# Lecture Notes: Substitutions in a Minibinder Against a DUF4339 Domain

The target is a DUF4339 domain-containing protein from Actinomycetes, and the binder is a minibinder of 93 residues.

Target sequence: YQGQPQPGQSQQPPAAQPPPGPGSAGPPPLPTAEQWYVGANGQQLGPFDRNQLAQRVAAGEVRHDTLVWKTGMAQWAPAGQVADVAPLLANVPPPLPPQS

Starting binder sequence: SLSKEELARRFERRIRRQARRRAAEARRLGLEELAEEILRNATGPYSPVEQYRRQAEGLSPEEAARLAEEYGRMYGSFNDALIRQAARRRAAQ

In silico complex, binder last:
């Protein structure tokens, strides 16, 4: 096991980031991995890598209408409209309002 | 010739100005609670200014300037999206 690569980091969960991420950190201090932000309670929460984002989706904190943003996007958009996020939402069925 | 300290000060001023403009717009639409929330979230530990400072720490001044432009756009777009969502919900009532 490897407990030392992240002092004070909690990204050691089952995310793919721990095994492959360290080798791709690169010399530039710019965000080199996917960095996601999520809108909650009027705040921009993040940065999250993809695995952390997936955990929030599974917990019901990110839904189809939740605003998300990733480095390089022009605007915040609902998570259900973002191609990189939509597959994560596919495992969480949206509430279906009754149609009259 | 802009130092990273000057870039951070300009960024903070930009964020505060953007927050005031968006809060005023929210008030014009009758969204008083959102306006106050926008102003409160412009500062503090999770503010865009603090996020910028942490991400720029290892950057060159040129890279820090590019980051400030991207984060400024991110912040403005976020508040615009919040206002649109709140206005739509109110109009649907």
């Amino acid at each position: 096991y490897q407990g030392q690569p992240q002092p004070g980091q909690s990204q050691q969960p089952p995310a793919a980031q721990p095994p492959p991420g360290p080798g791709s950190a690169g010399p530039p201090p710019l965000p080199t991995a996917e960095q996601w932000y999520v809108g909650a309670n009027g705040q921009q929460l993040g940065p999250f890598d993809r695995n952390q984002l997936a955990q929030r989706v599974a917990a019901g904190e990110v839904r189809h209408d939740t605003l998300v943003w990733k480095t390089g996007m022009a605007q915040w958009a609902p998570a259900g409209q973002v191609a990189d996020v939509a597959p994560l939402l596919a495992n969480v069925p949206p509430p279906l309002p009754p149609q009259s | 010739s802009l130092s990273k300290e000057e870039l951070a000060r300009r960024f903070e001023r930009r964020i505060r100005r953007q927050a005031r403009r968006r809060a005023a717009e929210a008030r014009r639409l009758g969204l008083e609670e959102l306006a106050e929330e926008i102003l409160r979230n412009a500062t503090g530990p999770y503010s865009p200014v603090e996020q910028y400072r942490r991400q720029a720490e290892g950057l060159s001044p040129e890279e820090a300037a590019r980051l400030a432009e991207e984060y400024g756009r991110m912040y403005g777009s976020f508040n615009d999206a919040l206002i649109r969502q709140a206005a739509r919900r109110r109009a649907a009532q």

All structures and outcomes below are computed: a model's rating of the predicted interface, not a laboratory assay, decided whether each design counted as better or worse.

## 1. Gln51Met, Gln55Glu and Phe78Tyr

Together, the Gln51Met, Gln55Glu and Phe78Tyr changes seemed to hurt predicted binding badly, and the starting design remained the best design so far. In that design, binder Gln51 on helix 3 hydrogen-bonded to the backbone of target Gln44, while Gln55 only grazed target Pro47. Phe78 on helix 4 lay against target Gly39, Gly42, Gln43, Gln44 and Trp76. With all three substitutions, the model no longer placed the binder with confidence, so the new contacts cannot be read. The extra polar group of tyrosine may have suited Phe78's packed position poorly, but the three effects cannot be separated.

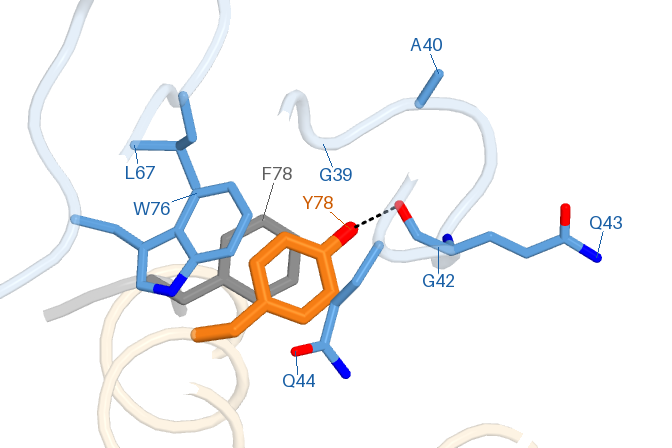
Close-up of Phe78Tyr, with the old side chain in gray, the new one in orange and target residues, including Gly42, Gln43, Gln44 and Trp76, in blue. Dashes in these pictures mark polar contacts in a single prediction; the text follows the consensus of the predictions, so the two can differ.

## 2. Tyr46Asn

The binder was altered by Tyr46Asn, and its predicted grip on the target was thereby tightened. This substitution was kept. Tyr46, in a loop, had made no steady contact with the target. Asn46 lightly touched target Gln43. A smaller, polar side chain probably sits more easily beside a polar glutamine, though so slight a contact explains only part of the gain at best.

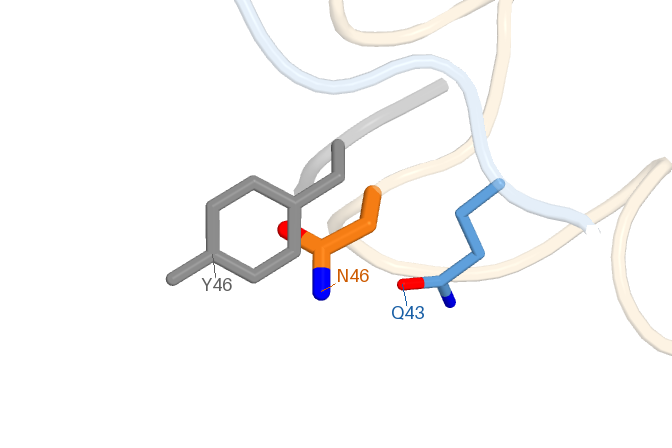
Close-up of Tyr46Asn beside target Gln43.

## 3. Asn41Gly

Let's talk about Asn41Gly, made on the design carrying Asn46. It was predicted to hurt binding to the target, so it was not kept. Binder Asn41, on helix 2, had hydrogen-bonded through its side chain to the backbone of target Asn41 and Gly42, and had rested against target Gln43. Gly41 kept only a light touch on Gly42. Binder Glu37, one helical turn earlier, also lost its hydrogen bond to the backbone of Gly42. Glycine has no side chain with which to replace the lost bonds, which probably contributed to the decline in this setting.

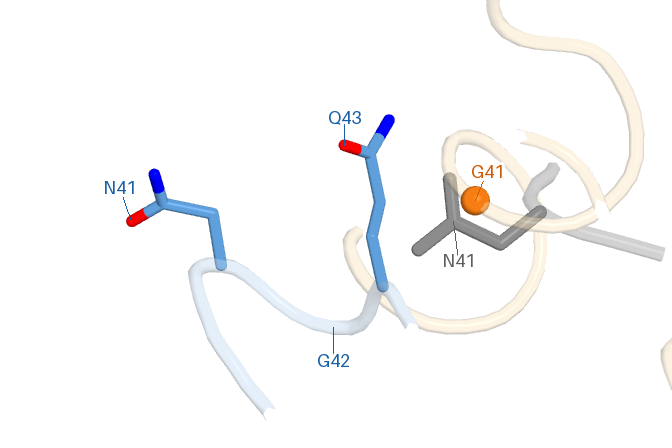
Close-up of Asn41Gly in the binder, near target Asn41, Gly42 and Gln43.

## 4. Gln55Glu, Ala81Asp and Arg84His

For this binder, the combination of Gln55Glu, Ala81Asp and Arg84His was predicted to hinder binding severely. The best design so far stayed as it was. There, Gln55 on helix 3 touched target Pro47 lightly, Ala81 on helix 4 lay against target Leu67, and Arg84 on helix 4 made slight contact with target Gln75. The altered binder had no reliably predicted placement. A charged aspartate is a poor match for greasy Leu67, so Ala81Asp may have contributed, but this design cannot show how much.

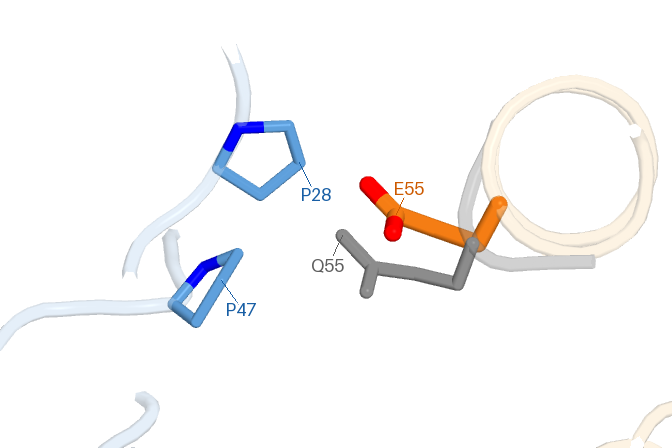
Close-up of Gln55Glu, with the variant laid onto the earlier design's pose near target Pro28 and Pro47.

## 5. Ser77Ala, Leu82Trp and Arg84Glu

The Ser77Ala, Leu82Trp and Arg84Glu changes, made together on helix 4, seemed to hurt predicted binding by a wide margin. None was kept. Ser77 had hydrogen-bonded to the backbone of target Trp76, and Ala77 only brushed that residue. Leu82 had rested against target Leu67, whereas Trp82 lay against Gly42. Glu84 lost the light contact that Arg84 had made with Gln75.

Elsewhere, Met74 gained contact with target Gln44, and the backbone of Tyr75 gained a hydrogen bond to it. Against this, Glu37 lost its bond to the backbone of Gly42, Glu70 its contact with Trp69, and Tyr71 its hydrogen bond to Tyr37. The bulk of tryptophan may have helped to shift the helix, though the combination leaves this unproven.

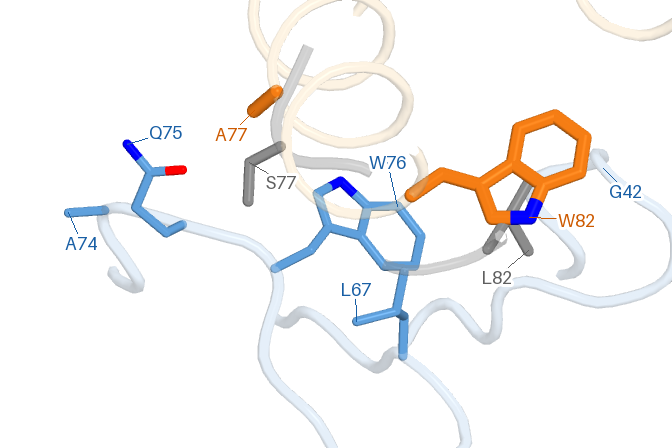
Close-up of Leu82Trp and Ser77Ala near target Gly42, Leu67, Gln75 and Trp76.

## 6. Pro48Ser and Arg89Thr

The binder was altered by Pro48Ser and Arg89Thr, and its predicted grip on the target was thereby loosened. The pair was set aside. Pro48, on helix 3, had touched target Gln44 only lightly, while Ser48 hydrogen-bonded to it. On helix 4, Arg89 had formed a salt bridge with target Asp65, and Thr89 made no steady contact. Threonine carries no charge to pair with Asp65, so this loss may have outweighed the new serine bond. Neither substitution was tested alone.

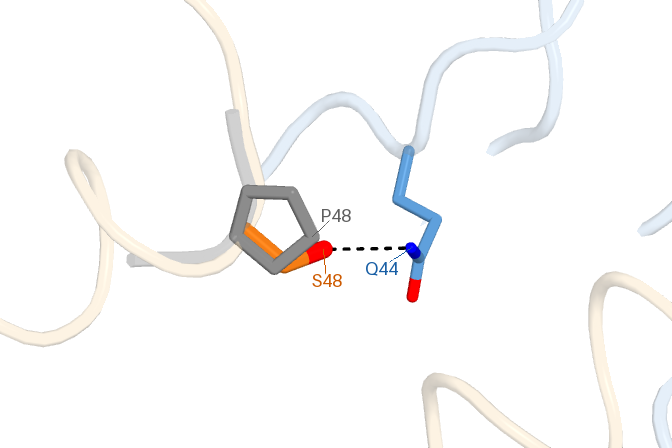
Close-up of Pro48Ser near target Gln44, with the old binder laid onto the new pose.

## 7. Pro48Gln, Met74Tyr and Ser77Trp

Let's talk about Pro48Gln, Met74Tyr and Ser77Trp. In combination, they were predicted to hurt binding to the target severely, and the best design so far was unchanged. Pro48 had grazed target Gln44. Met74, on helix 4, had lain against target Tyr37, Trp69 and Trp76, with its backbone hydrogen-bonded to Trp76. Ser77 had bonded through its side chain to the backbone of Trp76. The model could not settle on a dependable position for the new binder. Two large aromatic side chains may have been too bulky for this closely packed stretch, but the separate effects are unknown.

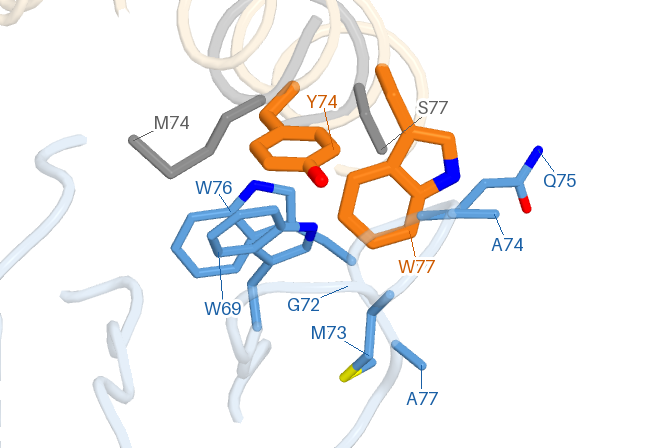
Close-up of Met74Tyr and Ser77Trp, with the variant laid onto the earlier design's pose near target Trp69, Ala74, Gln75 and Trp76.

## 8. Ser77Lys and Ala81Tyr

For this binder, Ser77Lys with Ala81Tyr was predicted to hinder binding strongly, and neither substitution was carried forward. Both residues sit on helix 4. Ser77 had hydrogen-bonded to the backbone of target Trp76, and Ala81 had rested against target Leu67. The predicted placement became unreliable, leaving no trustworthy contacts for Lys77 or Tyr81. Both new side chains are much larger than the old ones, so crowding is a reasonable suspicion, but the pair does not reveal which residue mattered more.

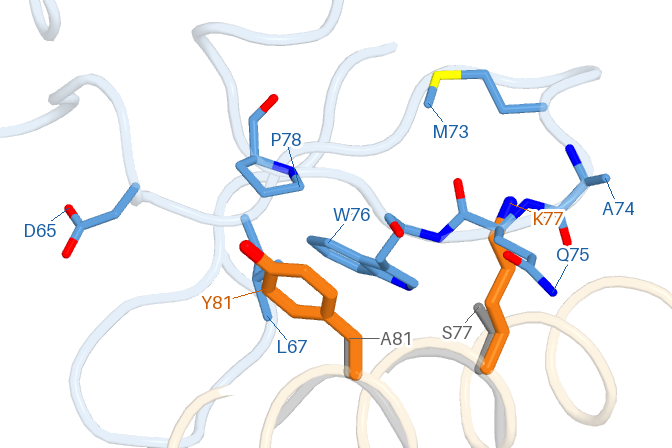
Close-up of Ala81Tyr and Ser77Lys, with the variant laid onto the earlier design's pose near target Asp65, Leu67, Gln75 and Trp76.

## 9. Tyr75Leu

The Tyr75Leu change seemed to hurt predicted binding greatly, and Tyr75 was retained. This helix 4 residue had only brushed target Gln44, whereas Leu75 rested more firmly against it. Elsewhere, binder Asn41 gained a hydrogen bond to target Gln43, and binder Gln55 gained one to target Tyr37. These contacts do not explain the large decline. The lesson is one of caution: a fuller set of modelled contacts need not mean a better predicted interface.

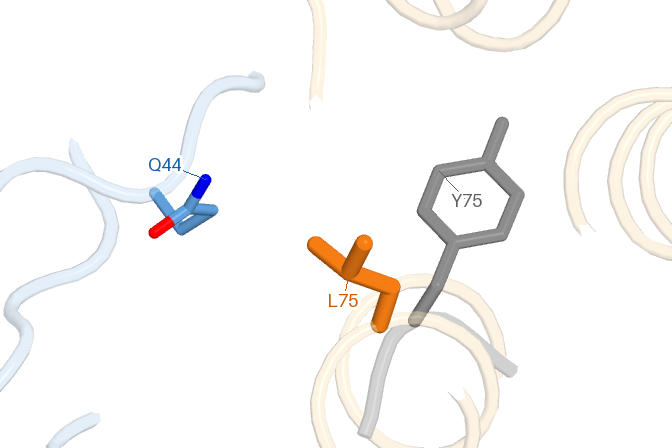
Close-up of Tyr75Leu near target Gln44.

## 10. Met74Val

The binder was altered by Met74Val, and its predicted grip on the target was thereby loosened greatly. The best design so far kept Met74. Val74 still lay against target Tyr37, Trp69 and Trp76, and its backbone still hydrogen-bonded to Trp76. It even added contact with Gln44, while binder Leu82 gained contact with Gly42. The listed contacts therefore give no reason for the result. Because this was a single substitution, however, it does show a strong predicted preference for methionine over valine here.

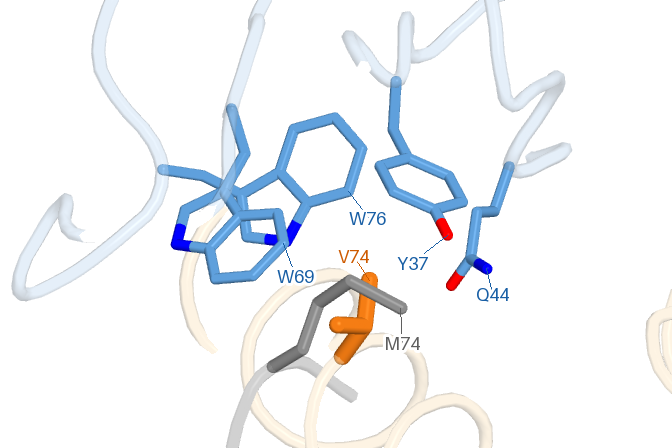
Close-up of Met74Val near target Tyr37, Gln44, Trp69 and Trp76.

## 11. Leu82Ala

Let's talk about Leu82Ala, another single substitution on helix 4. It was predicted to hurt binding to the target by a large margin, and Leu82 stayed. Leucine had rested against target Leu67, while Ala82 scarcely reached it. Alanine is smaller and offers less nonpolar surface, so the weakened contact between the two greasy residues probably accounts for part of the decline.

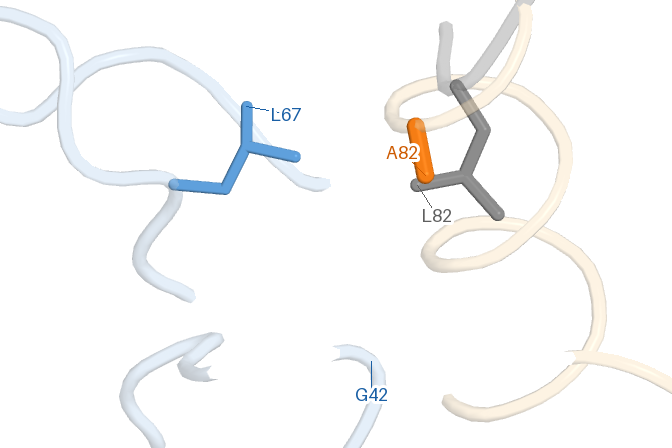
Close-up of Leu82Ala near target Gly42 and Leu67.

## 12. Asn41Ser

For this binder, Asn41Ser was predicted to hinder binding strongly, so the best design so far kept Asn41. Binder Asn41 had hydrogen-bonded to the backbone of target Asn41 and Gly42 and had lain against target Gln43. Ser41 had no steady contact with the target, and Glu37 again lost its bond to the backbone of Gly42. Serine is polar but shorter than asparagine, and may not have reached far enough to keep those contacts.

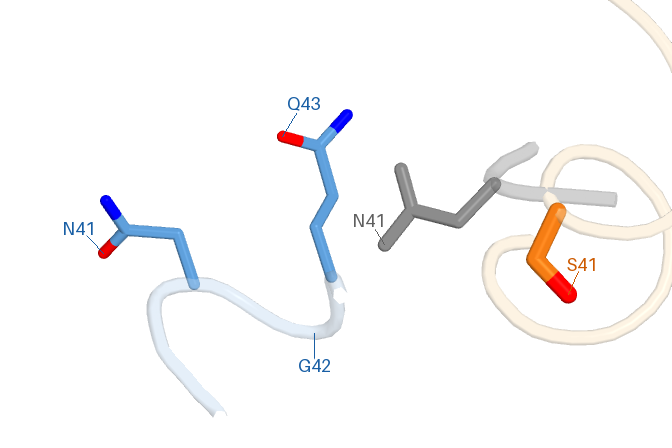
Close-up of Asn41Ser in the binder, near target Asn41, Gly42 and Gln43.

## 13. Glu37Val and Met74Gln

The Glu37Val and Met74Gln changes, made together, seemed to hurt predicted binding, and neither was kept. On helix 2, Glu37 had hydrogen-bonded to the backbone of target Gly42 and rested against that residue. Val37 touched only the edges of target Asn41 and Gly42.

On helix 4, Gln74 gained side-chain hydrogen bonds to target Gln44 and Trp76 and kept its backbone bond to Trp76. It still lay against Trp69 and Trp76 but lost contact with Tyr37. Ser77 gained contact with Gln75. Valine cannot form the side-chain hydrogen bond that Glu37 made, which may have mattered, but the shares of the two substitutions remain unknown.

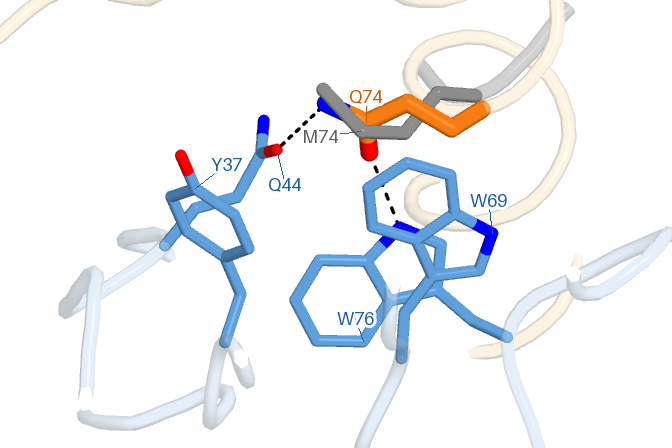
Close-up of Met74Gln near target Tyr37, Gln44, Trp69 and Trp76.

## 14. Gln18Met and Arg84Leu

The binder was altered by Gln18Met and Arg84Leu, and its predicted grip on the target was thereby tightened. Both substitutions joined Asn46 in the best design so far. Position 18, on helix 1, had no steady target contact before or after. On helix 4, Arg84 had touched target Gln75 lightly, and Leu84 did not keep even that. Glu37 also lost its hydrogen bond to the backbone of Gly42. The contacts do not explain the improvement, and the pair leaves the credit undivided.

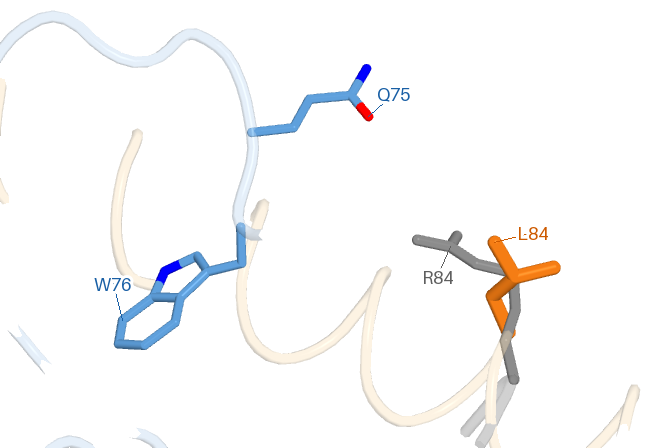
Close-up of Arg84Leu near target Gln75 and Trp76.

## 15. Asn41Gln and Met74Gln

Let's talk about Asn41Gln and Met74Gln. As a pair, they were predicted to hurt binding to the target severely, and both were dropped. Binder Asn41 had bonded to the backbone of target Asn41 and Gly42, and Met74 had rested against Tyr37, Trp69 and Trp76. The altered binder was not placed with confidence. Glutamine is longer than asparagine and more polar than methionine, so either position may have fitted less well. The design cannot tell them apart.

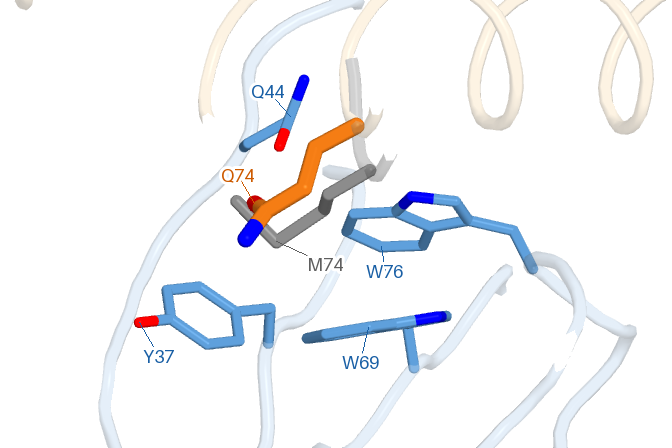
Close-up of Met74Gln near target Tyr37, Gln44, Trp69 and Trp76.

## 16. Asn46Phe, Met74Gln and Ser77Ala

For this binder, Asn46Phe, Met74Gln and Ser77Ala together were predicted to hinder binding strongly. The best design so far stood. In it, Asn46 both hydrogen-bonded to target Gln43 and lay against it, Met74 covered Tyr37, Trp69 and Trp76, and Ser77 bonded to the backbone of Trp76. No firm placement emerged for the new binder. Phenylalanine and alanine cannot make the side-chain hydrogen bonds of the residues they replaced, a plausible but unseparated cause.

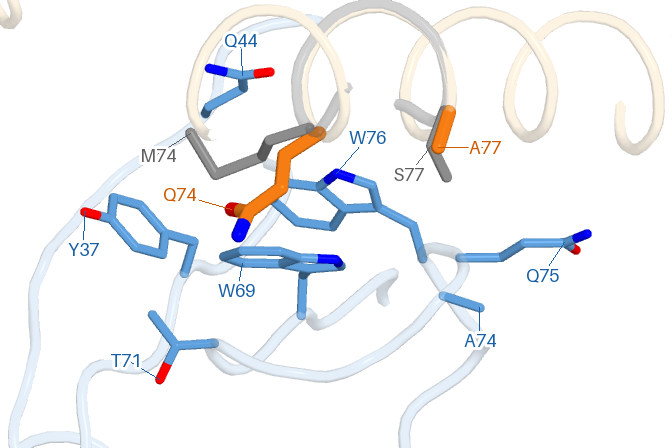
Close-up of Met74Gln and Ser77Ala, with the variant laid onto the earlier design's pose near target Tyr37, Gln44, Trp69 and Trp76.

## 17. Asn41Gly, Tyr71Lys and Ala87Ile

The Asn41Gly, Tyr71Lys and Ala87Ile changes, taken together, seemed to help predicted binding, and all three were kept. Gly41 again made only light contact with target Gly42. Lys71, on helix 4, preserved the hydrogen bond to target Tyr37 that Tyr71 had made. Position 87, also on helix 4, had no steady target contact before or after.

Around them, Glu37 gained contact with target Asn41 and a hydrogen bond to the backbone of Gly42, while Asn46 gained contact with Leu45. Gln51 lost a bond to the side chain of Gln44. The renewed Glu37 contacts may have compensated for the loss of Asn41, but no single substitution can claim the gain.

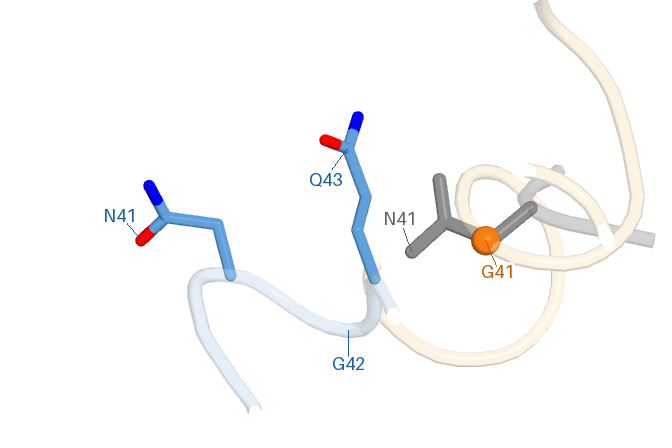
Close-up of Asn41Gly in the binder, near target Asn41, Gly42 and Gln43.

## 18. Arg22Tyr

The binder was altered by Arg22Tyr, and its predicted grip on the target was thereby loosened greatly. The substitution was rejected. Arg22, on helix 1, had no steady target contact, yet with Tyr22 the model lost its confident placement of the binder. Direct contacts offer no explanation. An effect on the binder's own fold is possible, but nothing here demonstrates it.

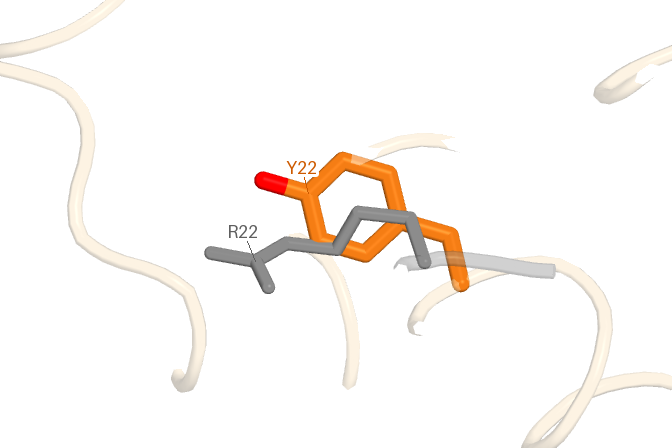
Close-up of Arg22Tyr, with the variant laid onto the earlier design's pose and no target residue close enough to be drawn.

## The best design overall

The best design was the one reached with Asn41Gly, Tyr71Lys and Ala87Ile, which also carried Tyr46Asn, Gln18Met and Arg84Leu. It was predicted to be far better than the starting design.

Final binder sequence: SLSKEELARRFERRIRRMARRRAAEARRLGLEELAEEILRGATGPNSPVEQYRRQAEGLSPEEAARLAEEKGRMYGSFNDALILQAIRRRAAQ

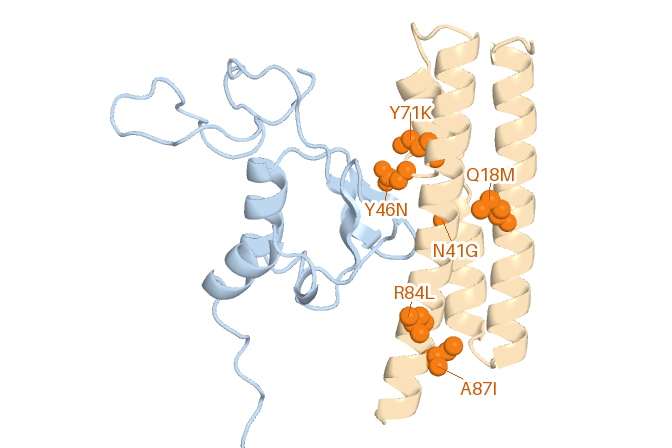
The whole final complex, with the target in pale blue, the binder in pale orange and the side chains that differ from the start shown as orange spheres.

## What this target wants from a binder

The predictions favored a helix 4 with a nonpolar face. Met74 met target Tyr37, Trp69 and Trp76, Phe78 spanned the surface from Gly39 to Trp76, and Ala81 and Leu82 met Leu67. The evidence was clearest for Met74 over valine and Leu82 over alanine, since those substitutions were tested alone. At position 81, the small alanine was retained, and designs with aspartate or tyrosine there did badly, always with other changes present. Phe78 was likewise tested only in company.

Polar side chains suited the edges. Asn46 beside target Gln43 was favored over tyrosine in a direct test. Ser77 reached the backbone of Trp76, and every design that replaced it fared far worse, though never through that change alone. Glu37, Gln51 and Gln85 reached the target's backbone, while Gln55 and Lys71 bonded to Tyr37. Gln85 was never varied.

Position 41 depended on its surroundings: glycine did worse alone but belonged to a later group that did better, and serine alone did far worse. The predictions therefore favor avoiding bulk or charge against Leu67, trimming Leu82, and judging a substitution by its contact count. Tyr75 and Arg22 had little or no target contact, yet replacing either was predicted to be costly.